Scientist: The target is 40S ribosomal protein S25 from Lotharella.

Target sequence: MVSKKSTRKITNLNTTFSKKISNLSPMIKNDILKEIKLKKVFTSLSISCLLNIKHSIILHIIEKLMFEKHLILIQYSTKEKFYILINPDII

Starting nanobody, numbered sequentially like the target: QVQLVESGGGLVQPGGSLRLSCAASRSVSSNYVMGWYRQAPGKERESVASHNGNGLINYADSVKGRFTISRDNAKNTVYLQMNSLKPEDTAVYYCTTFSPRRRTVSWGQGTQVTVSS

Predicted starting complex, target first:
């Protein structure tokens, strides 16, 4: 294993991917939450591209924020989802 | 910024009906999403219905078959016809508009709907 938090290389297996999401670095998580708090209205892709963080990681964070009722979803089309931060107590 | 004015709320008995209206302060593009959210005491705001600019309509499962959203773009107005009202529909109902291009949301002041026997 080569970790870019320590040395920066990853082989992506399903099990490794699941563990990586479950053990998401607090620093990376905090960067995502900070950007969400700043933007307030966003798409998952916009955060992923801005921070250069894998889209699946952004979706995981959004799922948790939706479950905790910090976000509401506006479905603009079958393909376009916009999220709105309504409870800013996420950091 | 678009200002939204809701009307039509009130007190109604279970099984009754209400029609909410929401007028925008100025013309909104046909591609805006207009919709309704509600917040009951001690609960968090939830989606009720939405109408995008090309006729795509979404409803919360709890209101399907009872509520109907409609939109009059010429009047910059969205409506929510609420039939077969239940006590659990008691909430403040907020009108929204969303501009996908500007990434902006506008909220109305809310109108109280109370369903009580």
């Amino acid at each position: 294993m080569v970790s870019k938090k320590s040395t920066r290389k990853i082989t992506n297996l399903n099990t490794t991917f699941s563990k990586k999401i479950s053990n998401l670095s607090p620093m990376i998580k905090n960067d995502i939450l900070k950007e969400i708090k700043l933007k307030k209205v966003f798409t998952s892709l916009s955060i992923s591209c801005l921070l250069n963080i894998k889209h699946s990681i952004i979706l995981h964070i959004i799922e948790k924020l939706m479950f905790e009722k910090h976000l509401i979803l506006i479905q603009y089309s079958t393909k376009e989802k916009f999220y709105i931060l309504i409870n800013p107590d996420i950091i | 910024q678009v200002q939204l004015v809701e009307s039509g709320g009130g007190l109604v008995q279970p099984g009754g009906s209400l029609r909410l209206s929401c007028a925008a302060s100025r013309s909104v593009s046909s591609n805006y999403v207009m919709g309704w959210y509600r917040q009951a005491p001690g609960k968090e705001r939830e989606s009720v219905a939405s109408h995008n600019g090309n006729g795509l309509i979404n409803y919360a499962d709890s209101v399907k078959g009872r509520f109907t959203i409609s939109r009059d773009n010429a009047k910059n107005t969205v409506y929510l016809q609420m039939n077969s009202l239940k006590p659990e529909d008691t909430a403040v109902y907020y009108c929204t508009t969303f501009s996908p291009r500007r990434r902006t949301v506008s909220w109305g002041q809310g109108t109280q709907v109370t369903v009580s026997s």

Colleague: Every structure and binding effect here is computed rather than measured.

Scientist: Take F98L/V105F, in the binder's CDR3. F98 rests against target V41, I74 and F82, and V105 against I84. Does this candidate gain or lose affinity?

Colleague: It gains predicted affinity and becomes the reference. L98 keeps target I74 and F82 but gives up V41, while F105 reaches I74 as well as I84. The ring probably covers more of this hydrophobic strand surface, though the pair leaves the credit unassigned.

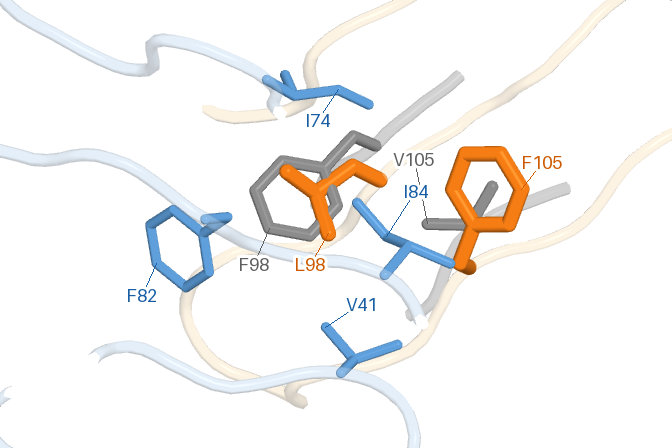
F98L/V105F beside target V41, I74, F82 and I84, with old side chains gray, new ones orange and target residues blue. Dashes in these pictures mark polar contacts in a single prediction; the text goes by what most predictions agree on, which may be fewer bonds.

Scientist: Can I order T104L/F105Y without worrying about losing binding? In CDR3, T104 only grazes target V41, and F105 lies on I74 and I84.

Colleague: No, predicted binding drops sharply. The candidate has no reliable docked position, so there are no new contacts to read. Tyrosine might bring a hydroxyl into a greasy patch, or leucine might disturb the loop.

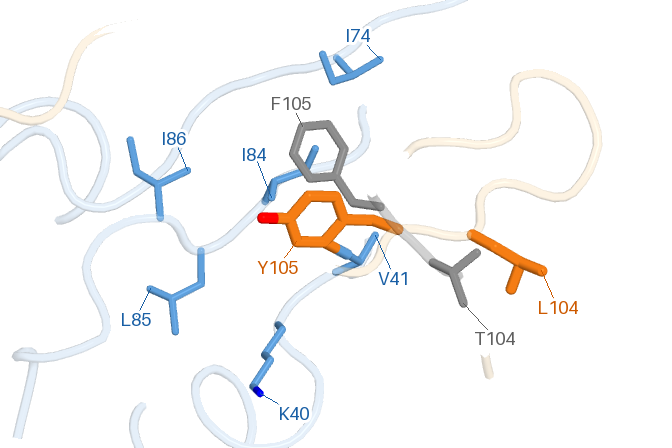
T104L/F105Y near target V41, I74, I84 and I86.

Scientist: N52F/P100L: good idea or bad idea for binding? N52 in CDR2 hydrogen-bonds to the backbone of target Y76, and P100 in CDR3 sits against Y76 and F82.

Colleague: Bad idea; predicted binding falls a long way. Again, the binding arrangement is uncertain. Phenylalanine may be too bulky at 52, and losing proline may loosen CDR3, but either mutation could be responsible.

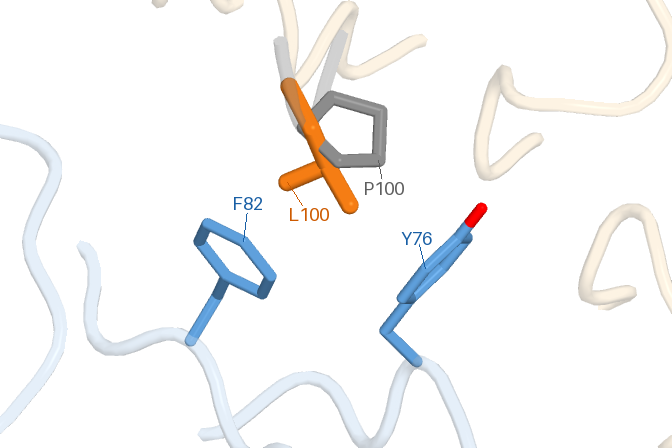
P100L near target Y76 and F82, with the variant laid onto the earlier design's pose.

Scientist: Tell me whether L56N/L98F gains or loses affinity. L56 in CDR2 touches target S77, and L98 touches I74 and F82.

Colleague: It loses predicted affinity, so both leucines stay. N56 makes no lasting contact, while F98 meets target V41, I74, F82 and I84. That wider reach doesn't secure a better result. The ring might crowd binder F105, or the cost might come from position 56.

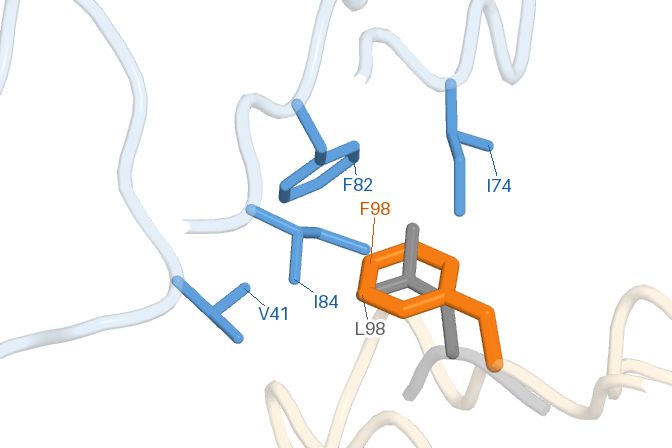
L98F among target V41, I74, F82 and I84.

Scientist: Is R103F safe to order? That CDR3 arginine leans on target V41 and F82.

Colleague: Yes, binding is expected to improve, and this becomes the reference. F103 keeps both contacts and adds target F42, T43 and S46. A flat, uncharged ring probably suits this largely nonpolar site better than a flexible, charged side chain.

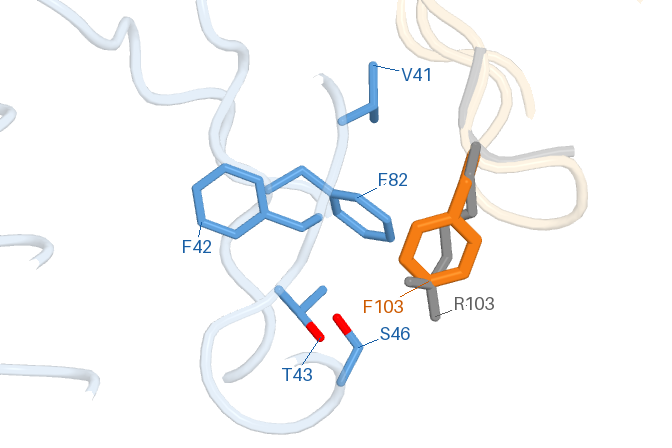
R103F beside target V41, F42, T43, S46 and F82.

Scientist: What about N31S/Y32D in CDR1, good or bad for binding? N31 brushes target Y76, and Y32 has no regular partner.

Colleague: Good; predicted affinity rises substantially, and both mutations carry forward. S31 makes a backbone hydrogen bond to target Y76, D32 stays out of steady contact, and binder L56 slips from its packing against S77. CDR1 may settle into a more suitable shape, but the contacts explain little of so large a gain, and neither mutation can claim it alone.

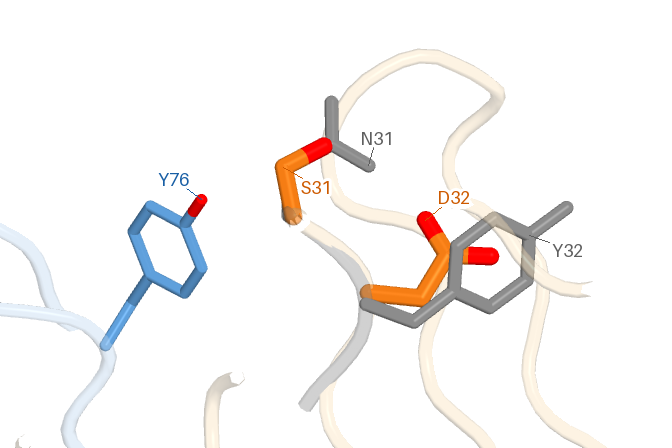
N31S/Y32D next to target Y76.

Scientist: Does L56F/P100I gain or lose affinity? L56 now just skims target Q75, Y76 and S77, while P100 still meets Y76 and F82.

Colleague: It loses heavily in the prediction. F56 settles against target Q75, and I100 keeps proline's partners, so contacts don't account for the drop. Proline restricts the backbone and may hold CDR3 in shape, though the ring at 56 could also be at fault.

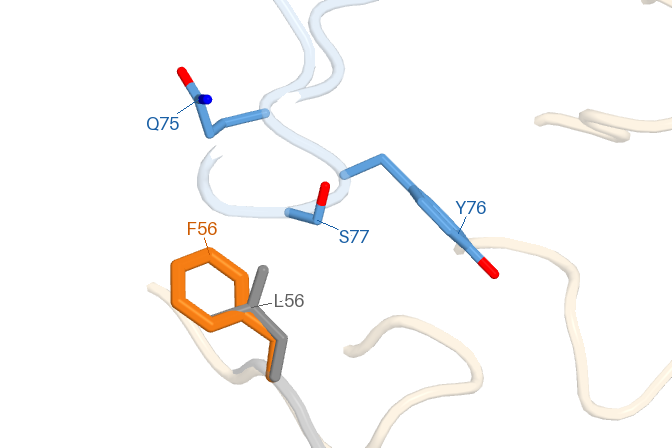
L56F near target Q75, Y76 and S77.

Scientist: Can I order T104F without risking binding? The threonine has only that glancing contact with target V41.

Colleague: No, modelled binding drops. F104 hardly reaches V41 either, and a new hydrogen bond from binder framework Y37 to the backbone of target L73 doesn't rescue it. The ring gains no real packing, and threonine may suit the local backbone better.

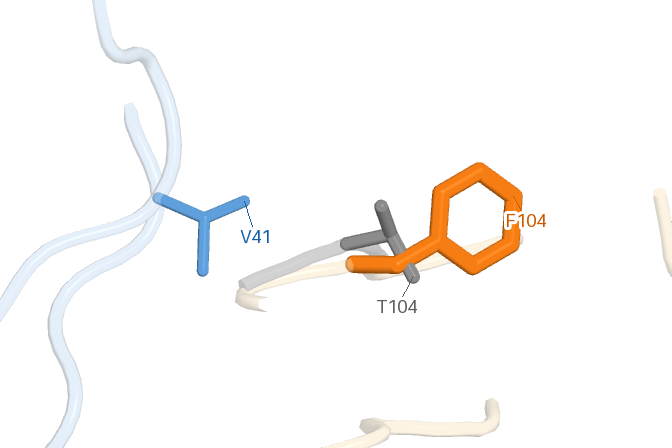
T104F beside target V41.

Scientist: G53I/G55L: good idea or bad? Neither CDR2 glycine has a steady hold on the target.

Colleague: Neither, really. Predicted binding holds steady, and the reference stays. I53 grazes target Y76, L55 finds no consistent partner, and binder framework E44 gains a salt bridge with target K69. The added side chains probably bury too little surface to matter.

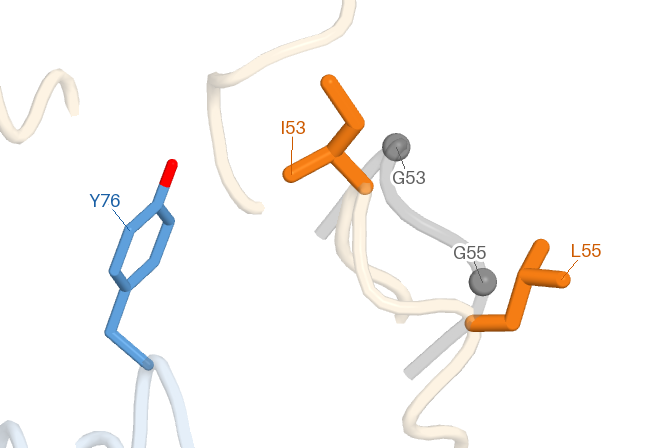
G53I/G55L near target Y76.

Scientist: Tell me which way affinity goes with G55L/L56G. G55 has no stable contact, and L56 lightly touches target Q75, Y76 and S77.

Colleague: Neither way; computed affinity is about the same, so the reference stands. L55 now rests on target Y76, G56 has no steady contact, and binder E44 again pairs with target K69. Moving the leucine along CDR2 may simply trade one peripheral contact for another.

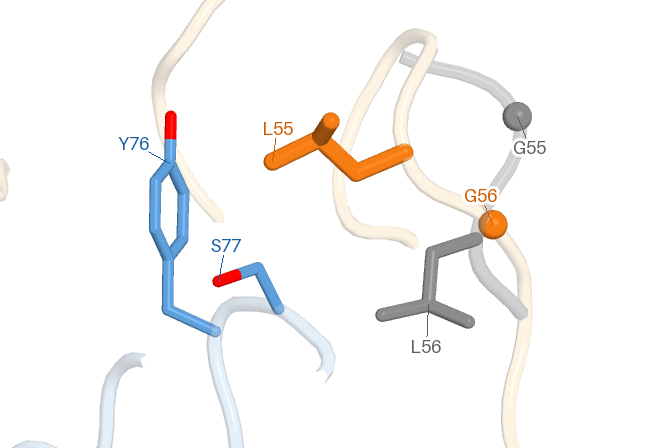
G55L/L56G near target Y76 and S77, with the old binder laid onto the new pose.

Scientist: Could I order F105V and keep binding? In the reference, F105 spans target I72, I74 and I84.

Colleague: No, expect a large drop. V105 touches target V41 and I84 but misses I72 and I74. Binder Y37 gains contacts with target L73 and I74, and L56 with S77, without making up the loss. This single reversal shows that F105 matters in the predictions, probably because valine is too short to bridge the isoleucines.

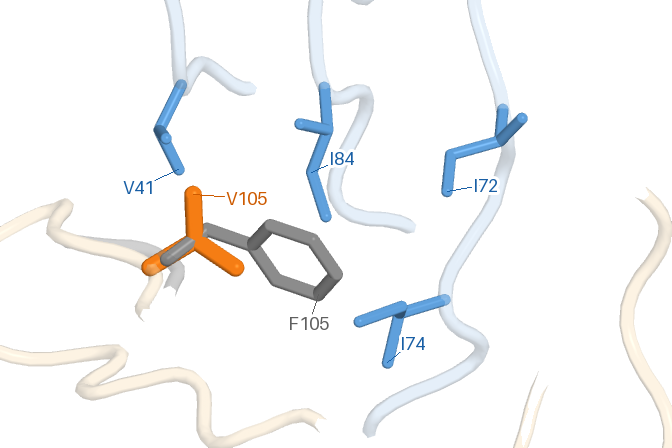
F105V among target V41, I72, I74 and I84.

Scientist: Is F103L a good or bad idea? The ring currently covers target V41, F42, T43 and F82.

Colleague: Bad; predicted affinity falls. L103 holds V41 and F82 but loses F42 and T43. Hydrophobicity alone seems insufficient here, with the ring's breadth needed to reach along the target loop.

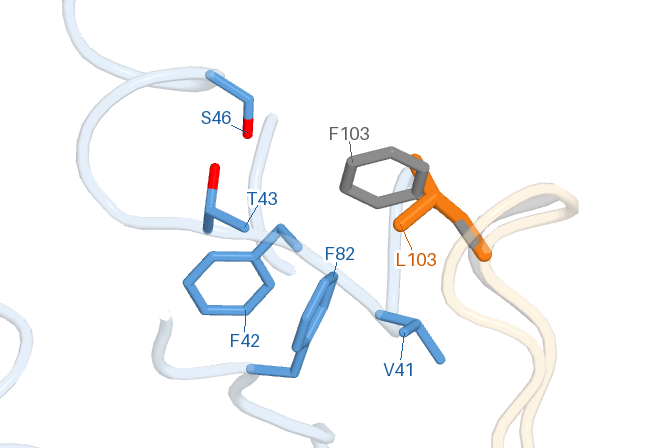
F103L beside target V41, F42, T43, S46 and F82.

Scientist: Does F103R/F105V gain or lose affinity? F103 has those same partners, and F105 sits on target I72, I74 and I84.

Colleague: It loses a great deal of predicted affinity. R103 retains only target F82, and V105 touches V41 and I84. Binder L56 regains target S77, but much of the hydrophobic coverage is gone, which fits the results of changing each ring separately.

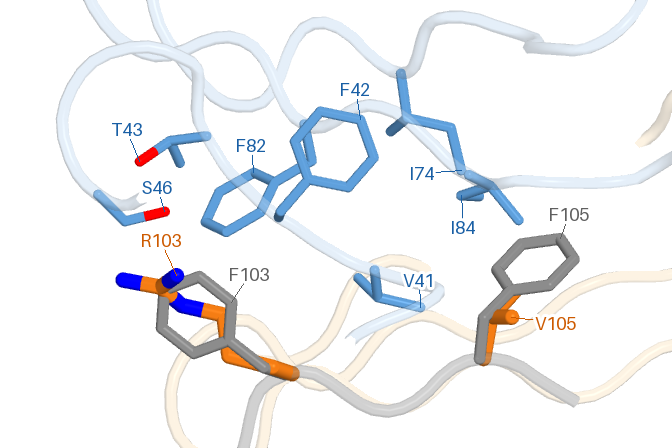
F103R/F105V near target V41, F42, T43, I74, F82 and I84.

Scientist: Can I order P100A/F103V without losing binding? P100 lies against target Y76 and F82, and F103 against V41, F42, T43 and F82.

Colleague: No, computed binding drops steeply. A100 keeps both partners, but V103 reaches only target V41. Binder S31 also loses its hydrogen bond to target Y76, while L56 returns to S77. Shrinking 103 plausibly costs packing, and alanine may make the loop more mobile, but their shares are unclear.

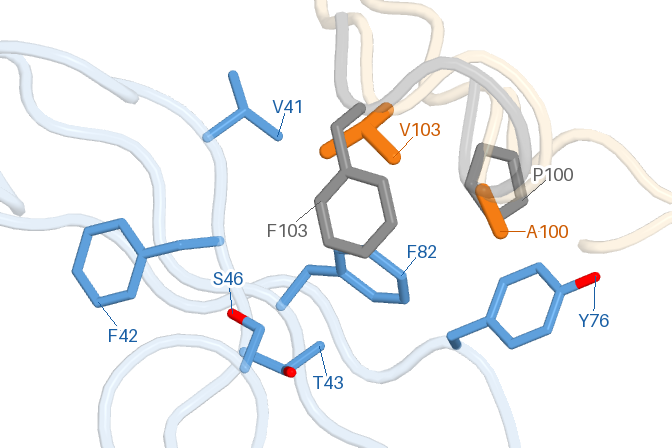
P100A/F103V near target V41, F42, T43, Y76 and F82.

Scientist: N52W/F103N: good or bad for binding? N52 bonds to the backbone of target Y76, and F103 covers V41, F42, T43 and F82.

Colleague: Bad; predicted binding is far weaker, and no dependable arrangement of the complex emerges. Small, polar asparagine is presumably a poor substitute for the ring at 103, and tryptophan may not fit at 52.

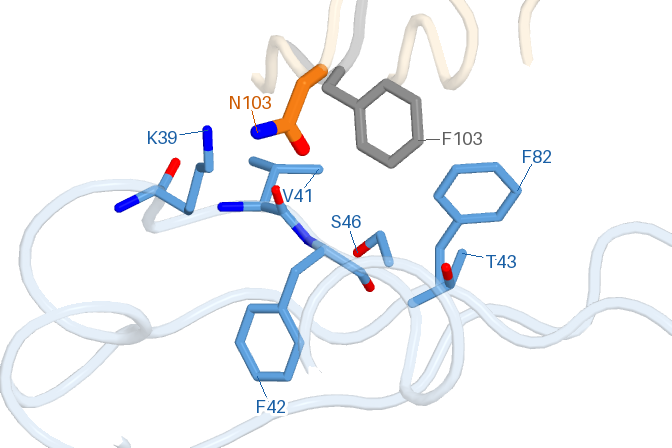
F103N near target V41, F42, T43 and F82, with the variant laid onto the earlier design's pose.

Scientist: Tell me whether S31D/N52I gains or loses affinity. S31 has its backbone hydrogen bond to target Y76, and N52 bonds to that residue's backbone.

Colleague: Neither; predicted affinity is essentially unchanged, and the reference stays. D31 keeps the backbone bond, while I52 packs against Y76 in place of hydrogen bonding. So N52's bond appears replaceable, at least in this pairing. If position 52 contributed to the earlier losses, bulk is the likelier reason.

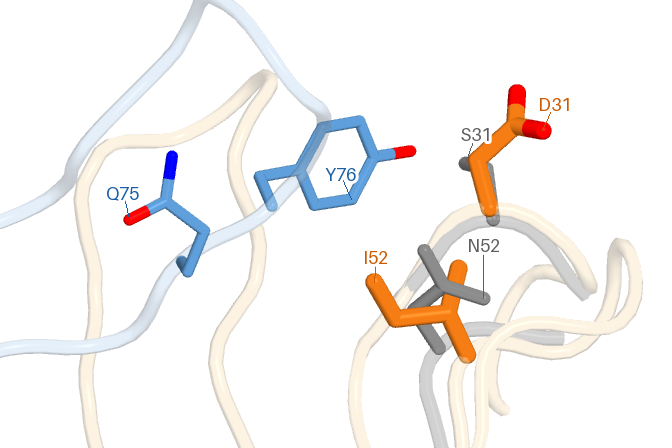
S31D/N52I beside target Q75 and Y76.

Scientist: Is S31V safe to order, given that serine's backbone bond to target Y76?

Colleague: Yes, binding is expected to hold steady, though there is no gain to carry forward. V31 makes the same bond. Serine, aspartate and valine all keep it, as you might expect when the main chain does the work.

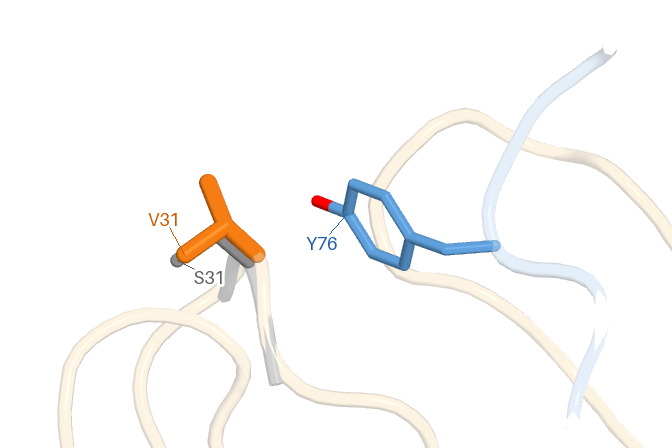
S31V next to target Y76.

Scientist: Which design comes out best overall?

Colleague: The one carrying N31S/Y32D/F98L/R103F/V105F. Its predicted binding is far better than the starting nanobody's, and its interface is modelled with confidence.

Its sequence is: QVQLVESGGGLVQPGGSLRLSCAASRSVSSSDVMGWYRQAPGKERESVASHNGNGLINYADSVKGRFTISRDNAKNTVYLQMNSLKPEDTAVYYCTTLSPRRFTFSWGQGTQVTVSS

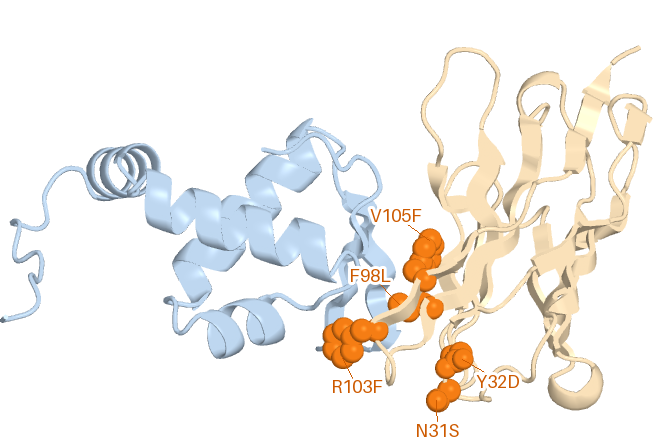
The whole final complex, with the target pale blue, the binder pale orange and side chains that differ from the start as orange spheres.

Scientist: So what does this target want from a binder?

Colleague: The predictions favor broad hydrophobic coverage from CDR3. The clearest preferences are phenylalanine at binder 103, over target V41, F42, T43 and F82, and at 105, across I72, I74 and I84. Binder L98 and P100 complete that surface against target I74, Y76 and F82. Every candidate replacing the proline fares much worse, though each carries another mutation too.

Around that core, binder V33 meets target I74 and Y76, framework Y37 and W107 meet I72, and E44 touches K69; their alternatives are untested. Binder 31 and 52 engage target Y76 and tolerate some modestly sized substitutes. S31 with D32 is favored over the starting pair.

The predictions argue against smaller or charged residues at 103, valine at 105 and phenylalanine at 104. Large aromatics at 52 and tyrosine at 105 look risky, on evidence from paired mutations only. Added hydrophobic side chains at 53 and 55 bring no predicted benefit.